# Mutating a nanobody against UPF0434 protein GEMMAAP_01625

The target is the bacterial UPF0434 protein GEMMAAP_01625: MSLAPELLKILVCPKSKAPLEYHAGPPEVLVCRESRLVYKVQDGIPVMLIEEAEPLDDAMYPPAA

The starting nanobody, numbered sequentially along its chain: QVQLVESGGGLVQAGGSLTLSCVASGRTFRYLDMGWFRQAPGKEREFVAAISSSGSTTNYADSVKGRFTISRDDAKNTVYLQMNSLKPEETAVYYCAAAPQAIDEEDEEMYFYWGQGTQVTVSS

All structures and outcomes here are computed predictions, not measurements.

## Y31R+F112I

Problem: How does Y31R+F112I, in the binder's CDR1 and CDR3, compare with the starting design?

Solution: It ranks far lower, so the start remains the incumbent, the best design so far. Binder Y31 hydrogen-bonds to target K40 and rests against V47 and E52, while binder F112 covers target A4, E6 and L7. Without these rings, the candidate has no reliable pose.

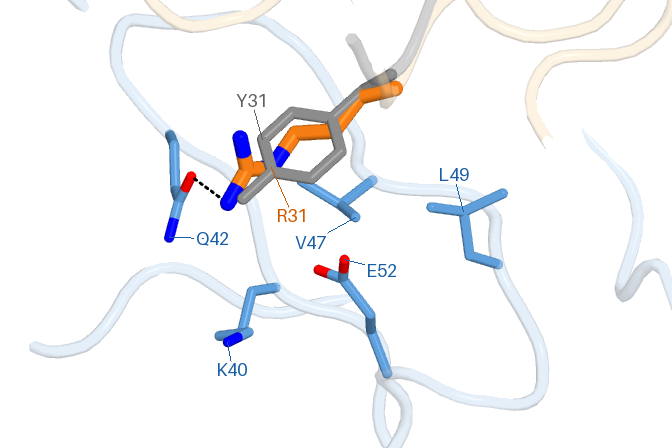
Y31R, with the old side chain gray, the new one orange, and target residues including K40, V47 and E52 blue. The close-ups each come from a single predicted structure, whose polar contacts are dashed; the text counts only contacts that most of the models share.

## T28S+S53F

Problem: What follows from T28S+S53F, in CDR1 and CDR2?

Solution: The pair is predicted to impair binding. Binder S28 keeps threonine's contact with target I45 and trades packing against Q42 for a hydrogen bond. Binder F53 leans on target L49, which serine only grazed. However, Y31 loses its bond to target K40, suggesting a shifted fit.

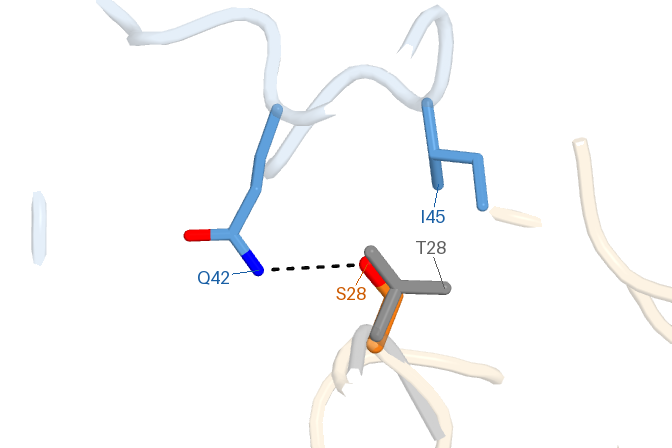
T28S beside target Q42 and I45.

## S56G+Q101H

Problem: Where does S56G+Q101H, in CDR2 and CDR3, rank?

Solution: Far lower. Binder position 56 has no lasting contact either way. Q101 fits against target L11, V12 and M48 and hydrogen-bonds to the V12 backbone; histidine meets only P14 and M48. Losing the amide's bond is a plausible cause, though Y31's bond to target K40 also goes.

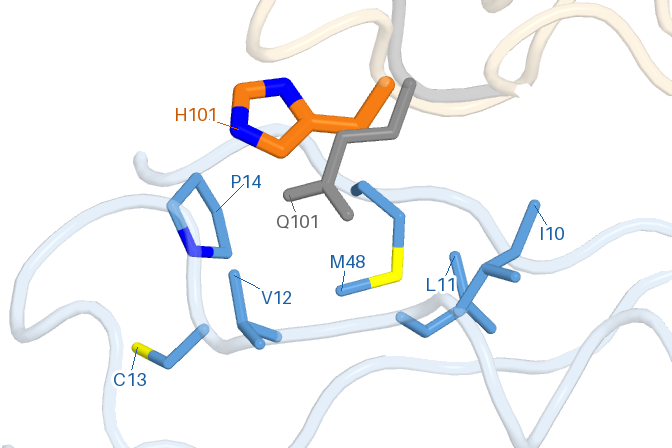
Q101H among target L11, V12, P14 and M48.

## R30Y+Y31N

Problem: How do the CDR1 neighbors R30Y+Y31N fare?

Solution: They come out behind in the prediction. Binder Y30 replaces a salt bridge to target E52 with a hydrogen bond and packing, also reaching L49. Binder N31 touches target V47 and L49 but lacks the K40 bond. Packing against target Q42 and I45 thins too, suggesting a wider disturbance.

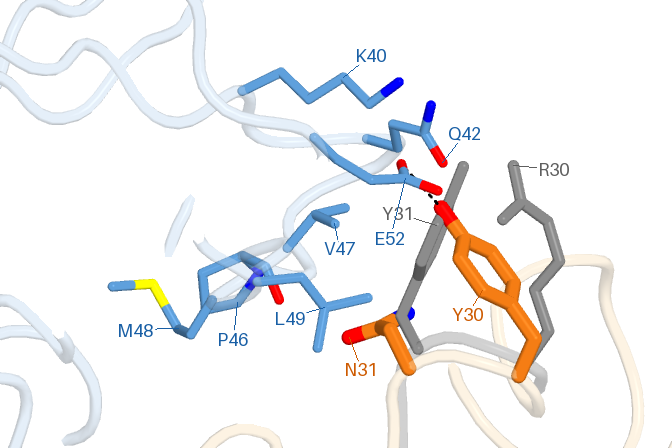
R30Y+Y31N near target K40, V47, L49 and E52.

## A99S+Q101T

Problem: What does A99S+Q101T do in CDR3?

Solution: It is predicted to impair binding severely, leaving no dependable pose. Binder A99 had no stable contact. Threonine may be too short to reach the target V12 backbone as Q101 does, but the mutations are not tested separately.

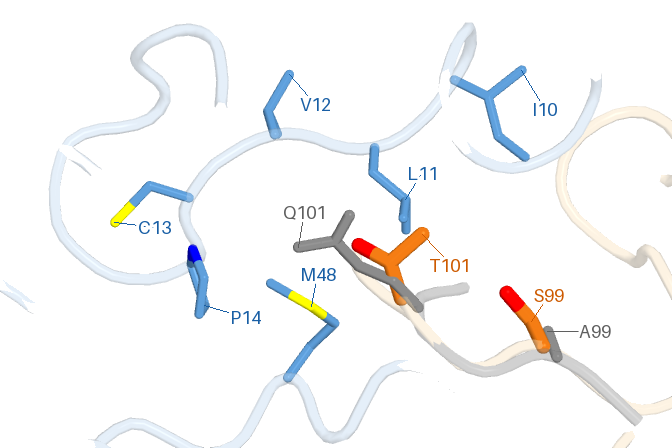
A99S+Q101T with target L11, V12 and M48.

## R27E+Y31F

Problem: How does R27E+Y31F, within CDR1, compare?

Solution: It ranks about level, and the incumbent stays. Binder E27 gives up arginine's salt bridge to target D43 and only brushes Q42. Binder F31 cannot hydrogen-bond to target K40, but keeps V47 and E52 and adds L49. Ring packing may therefore matter more than either polar link.

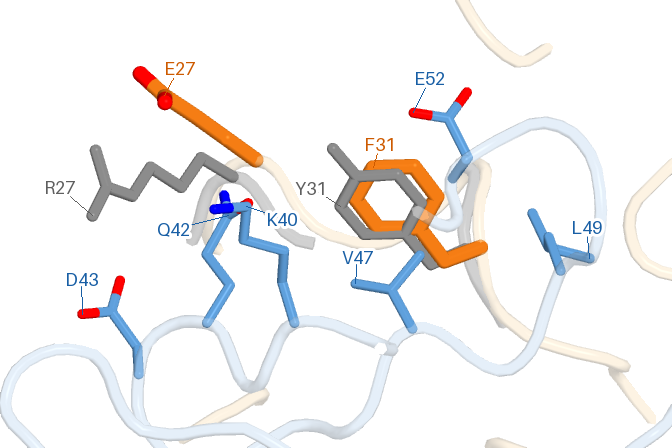
R27E+Y31F near target K40, D43, V47 and L49.

## Y31G+Y113L

Problem: What happens when Y31G+Y113L replaces tyrosines in CDR1 and CDR3?

Solution: The candidate ranks much lower and cannot be placed with confidence. Glycine has no side chain to cover target V47, and leucine may not reproduce binder Y113's fit against target I45.

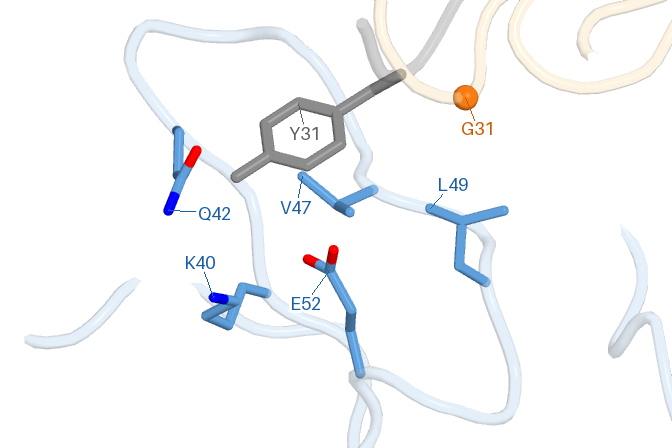
Y31G facing target K40, V47 and E52.

## E109K+F112L

Problem: What is the effect of E109K+F112L in CDR3?

Solution: It comes out far behind in the prediction. Binder position 109 only skims target I10 with either charge. L112 retains target L7 but loses A4 and E6, and Y31's bond to target K40 disappears. Leucine may offer too little surface here.

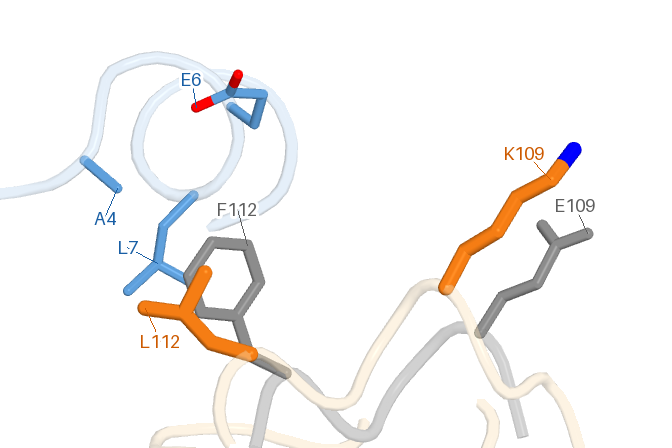
E109K+F112L with target A4, E6 and L7.

## R27Y+Y31H

Problem: Where does the CDR1 pair R27Y+Y31H land?

Solution: It ranks far lower. Binder Y27 lies against target I45 instead of bridging to D43, while binder H31 meets target V47 and L49 without bonding to K40. Binder T28 and Y113 lose their packing, so the new tyrosine may crowd them off target I45.

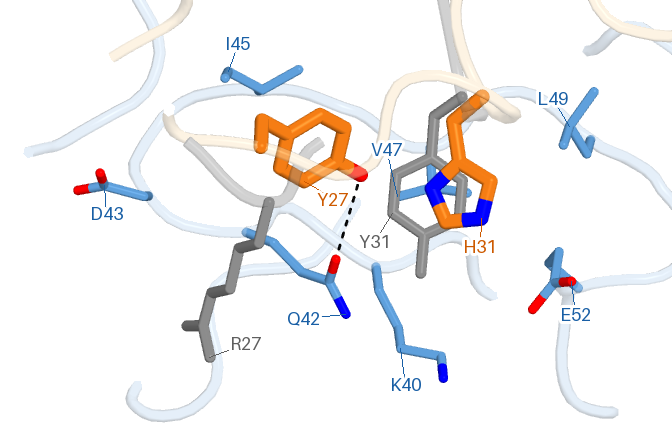
R27Y+Y31H amid target K40, D43, I45 and V47.

## E109D+F112E

Problem: How does CDR3 respond to E109D+F112E?

Solution: The mutations are predicted to impair binding greatly, and no trustworthy pose emerges. Binder E109 hardly touched target I10. The likelier cause is F112E, which would put a negative charge beside the target's hydrophobic L7 and acidic E6.

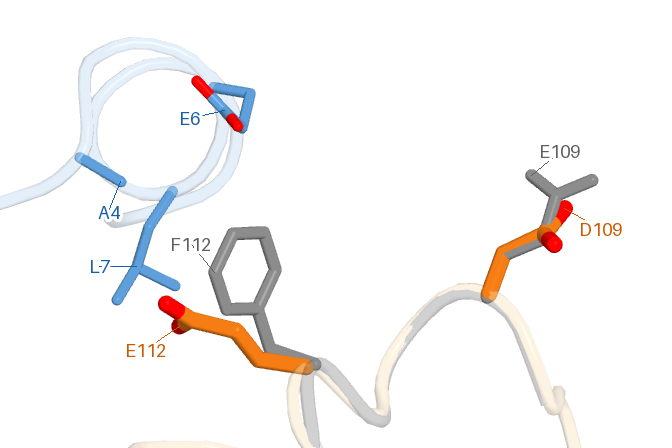
E109D+F112E laid onto the incumbent's pose, with target A4, E6 and L7.

## Y31F+P100L

Problem: What comes of Y31F+P100L, spanning CDR1 and CDR3?

Solution: It ranks far lower, with its placement unresolved. Y31F was tolerated alongside R27E, so suspicion falls on P100L. Binder P100 nestles against target L7 and P46, and its rigid ring may also shape the loop.

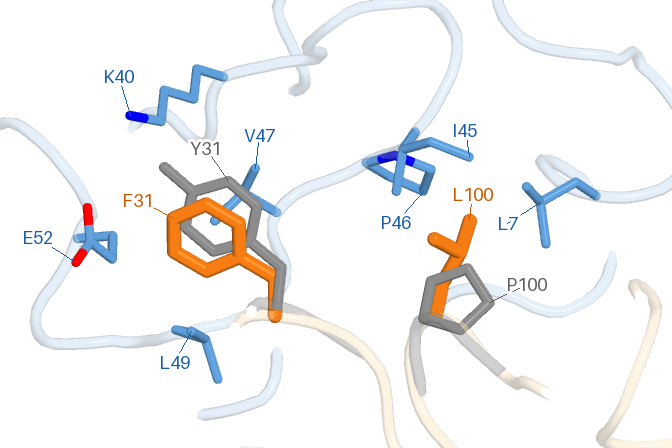
Y31F+P100L overlaid on the incumbent's pose, near target L7, P46 and V47.

## L32G+F112Y

Problem: How does L32G+F112Y, in CDR1 and CDR3, perform?

Solution: It falls far behind in the prediction and lacks a convincing pose. Binder L32 only grazed target I45, but glycine could loosen CDR1. Alternatively, the new hydroxyl may suit the surface around target L7 poorly. The contacts cannot settle which.

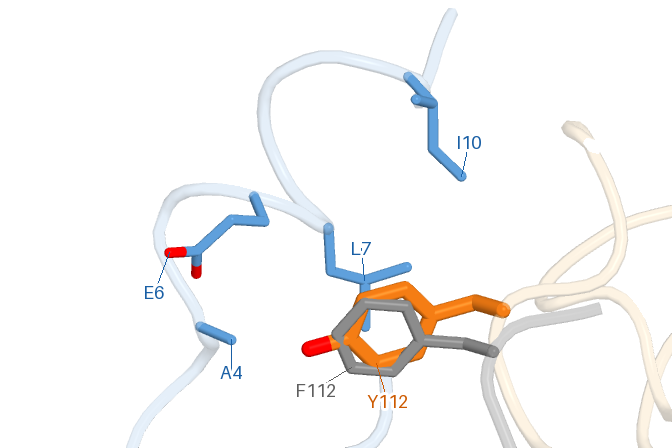
F112Y beside target A4, E6, L7 and I10.

## Y31P+L32K

Problem: What does Y31P+L32K mean for CDR1?

Solution: The candidate ranks much lower, and its pose is uncertain. Proline removes the aromatic face that covered target V47 and constrains the backbone, while lysine would bring charge near target I45. Either could disrupt the fit.

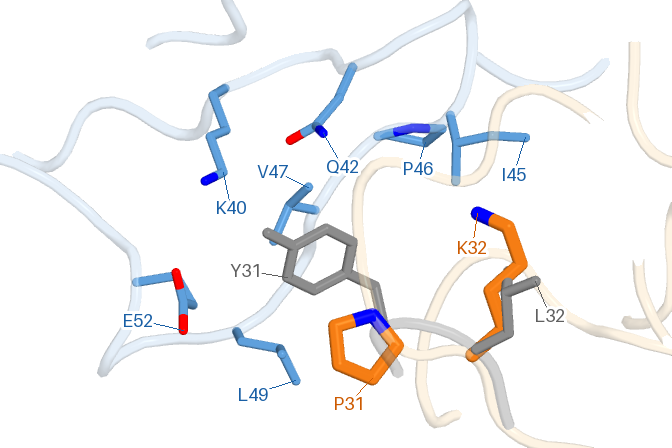
Y31P+L32K placed on the incumbent's pose, with target K40, I45 and V47.

## T28V+R30G

Problem: How does T28V+R30G, also in CDR1, fare?

Solution: It is predicted to impair binding sharply, with no credible pose. Valine removes a hydroxyl where binder T28 meets target Q42 and I45. Glycine removes the salt bridge to target E52 and may make the loop too flexible.

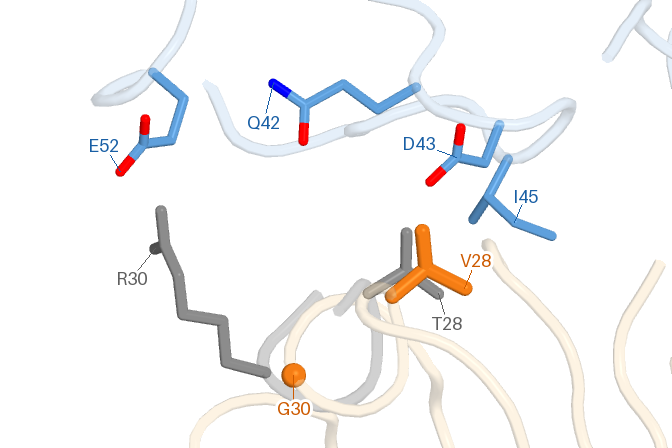
T28V+R30G near target Q42, I45 and E52.

## R27K+S53F

Problem: Where does R27K+S53F, in CDR1 and CDR2, stand?

Solution: It ranks lower. Binder K27 keeps the positive charge but not the salt bridge to target D43. F53 again gains target L49 while Y31 loses its bond to target K40, hinting that this ring nudges the interface. Binder F112 also shifts from target A4 to I10.

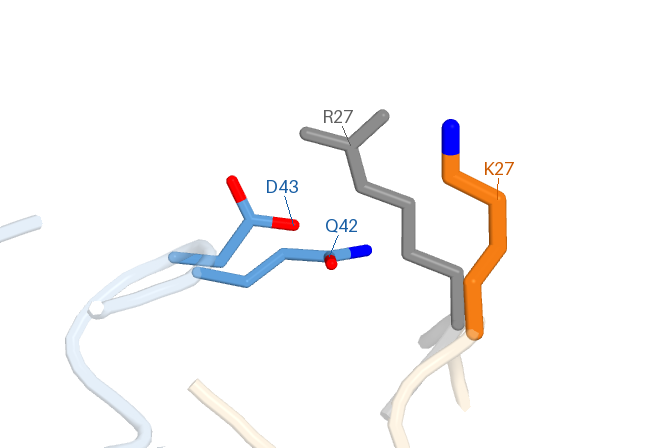
R27K beside target Q42 and D43.

## S53N+I103Y

Problem: What follows from S53N+I103Y, in CDR2 and CDR3?

Solution: The pair is predicted to improve binding and becomes the incumbent. Binder N53, like serine, scarcely reaches target L49. Where I103 only brushed target V12, Y103 rests against it and hydrogen-bonds to the target I10 backbone. Tyrosine's reach and hydroxyl probably explain the gain, though neither mutation is isolated.

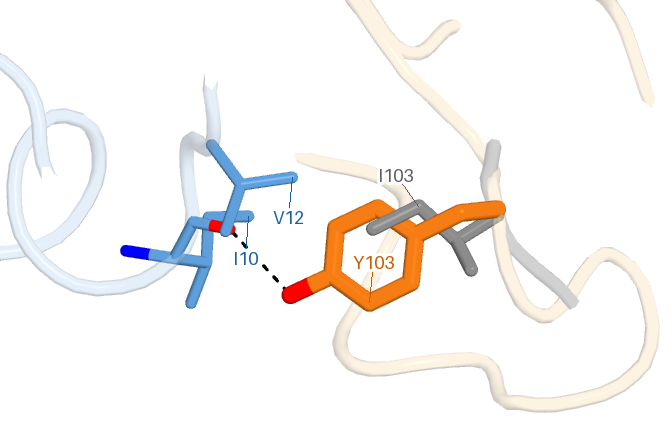
I103Y with target I10 and V12.

## R27I+R30K

Problem: How does R27I+R30K, in CDR1, compare with the new incumbent?

Solution: It comes out far behind in the prediction. The salt bridges to target D43 and E52 vanish: binder I27 turns to target I45, and binder K30 finds no steady partner. Binder T28 loses its packing, and Q1 its backbone bond to target D43. Together, the arginines may help position this loop.

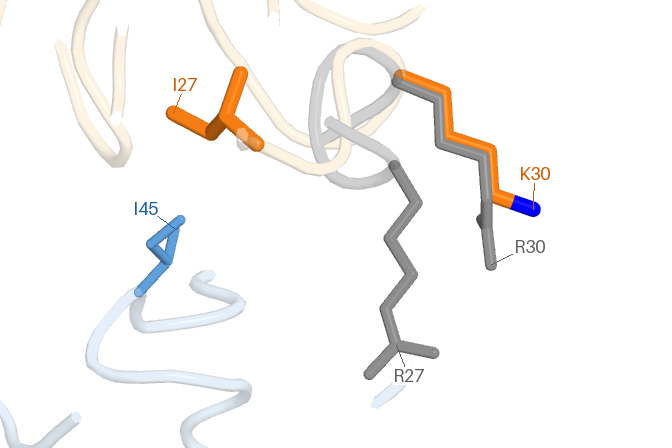
R27I+R30K near target I45, with the old binder laid onto the new pose.

## N53Q+F112W

Problem: What is the effect of N53Q+F112W, in CDR2 and CDR3?

Solution: It ranks higher, and both mutations are carried forward. The longer binder Q53 settles against target L49, which asparagine only skimmed. Binder W112 keeps target L7 and exchanges A4 and E6 for L3, L11 and P46, although binder P100 lets go of L7. The broad indole seems to suit this hydrophobic patch, but both mutations may contribute.

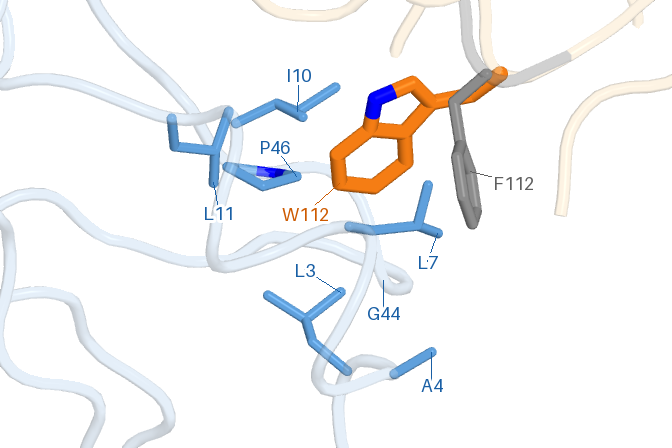
F112W among target L3, L7, L11 and P46.

## R27W+Y103F

Problem: Where does R27W+Y103F, in CDR1 and CDR3, rank?

Solution: Far lower, so the incumbent stays. Binder W27 touches target Q42 and replaces the D43 salt bridge with a hydrogen bond. Lacking a hydroxyl, binder F103 loses the bond to the target I10 backbone, along with close packing on I10 and V12. Binder T28 and Y113 also lose target Q42 and I45, respectively, so either mutation could be responsible.

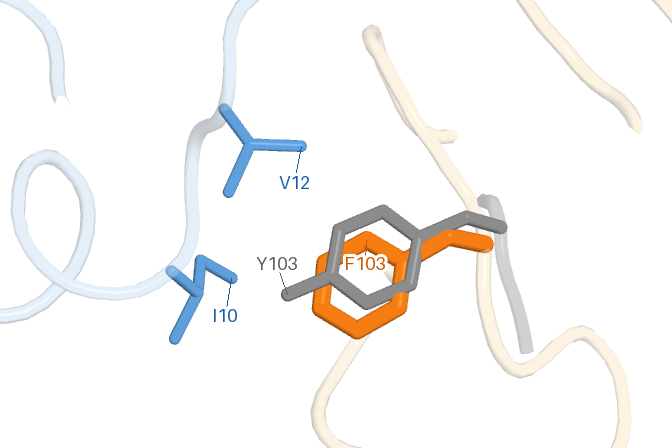
Y103F beside target I10 and V12.

## What this target wants from a binder

The best design carries S53Q+I103Y+F112W, ranks higher than the start and has a confidently predicted interface: QVQLVESGGGLVQAGGSLTLSCVASGRTFRYLDMGWFRQAPGKEREFVAAISQSGSTTNYADSVKGRFTISRDDAKNTVYLQMNSLKPEETAVYYCAAAPQAYDEEDEEMYWYWGQGTQVTVSS

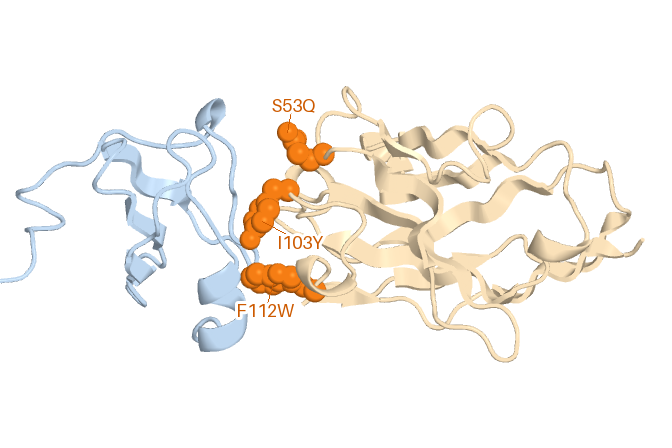
The final complex, with the target pale blue, the binder pale orange and the side chains of S53Q+I103Y+F112W as orange spheres.

In CDR3, the predictions favor hydrophobic packing combined with hydrogen bonds to the target's backbone. A large aromatic, W112, covers target L3, L7, L11 and P46. The amide of binder Q101 and the hydroxyl of Y103 reach the backbone of target V12 and I10, respectively. Binder P100 and Y113 add rings against target P46 and I45.

In CDR1, they favor a six-membered aromatic ring at position 31 over target V47 and L49, threonine at 28 against target Q42 and I45, and arginines at 27 and 30 facing target D43 and E52. The D43 bridge appears dispensable in at least one combination. In CDR2, glutamine at 53 reaches target L49 while Y31 keeps its hydrogen bond.

The predictions disfavor candidates that shrink binder positions 31 or 112, replace R30, P100 or Q101, remove Y103's hydroxyl, or put bulky hydrophobic residues at 27 or 53. Because every candidate pairs mutations, these single-position preferences remain inferences.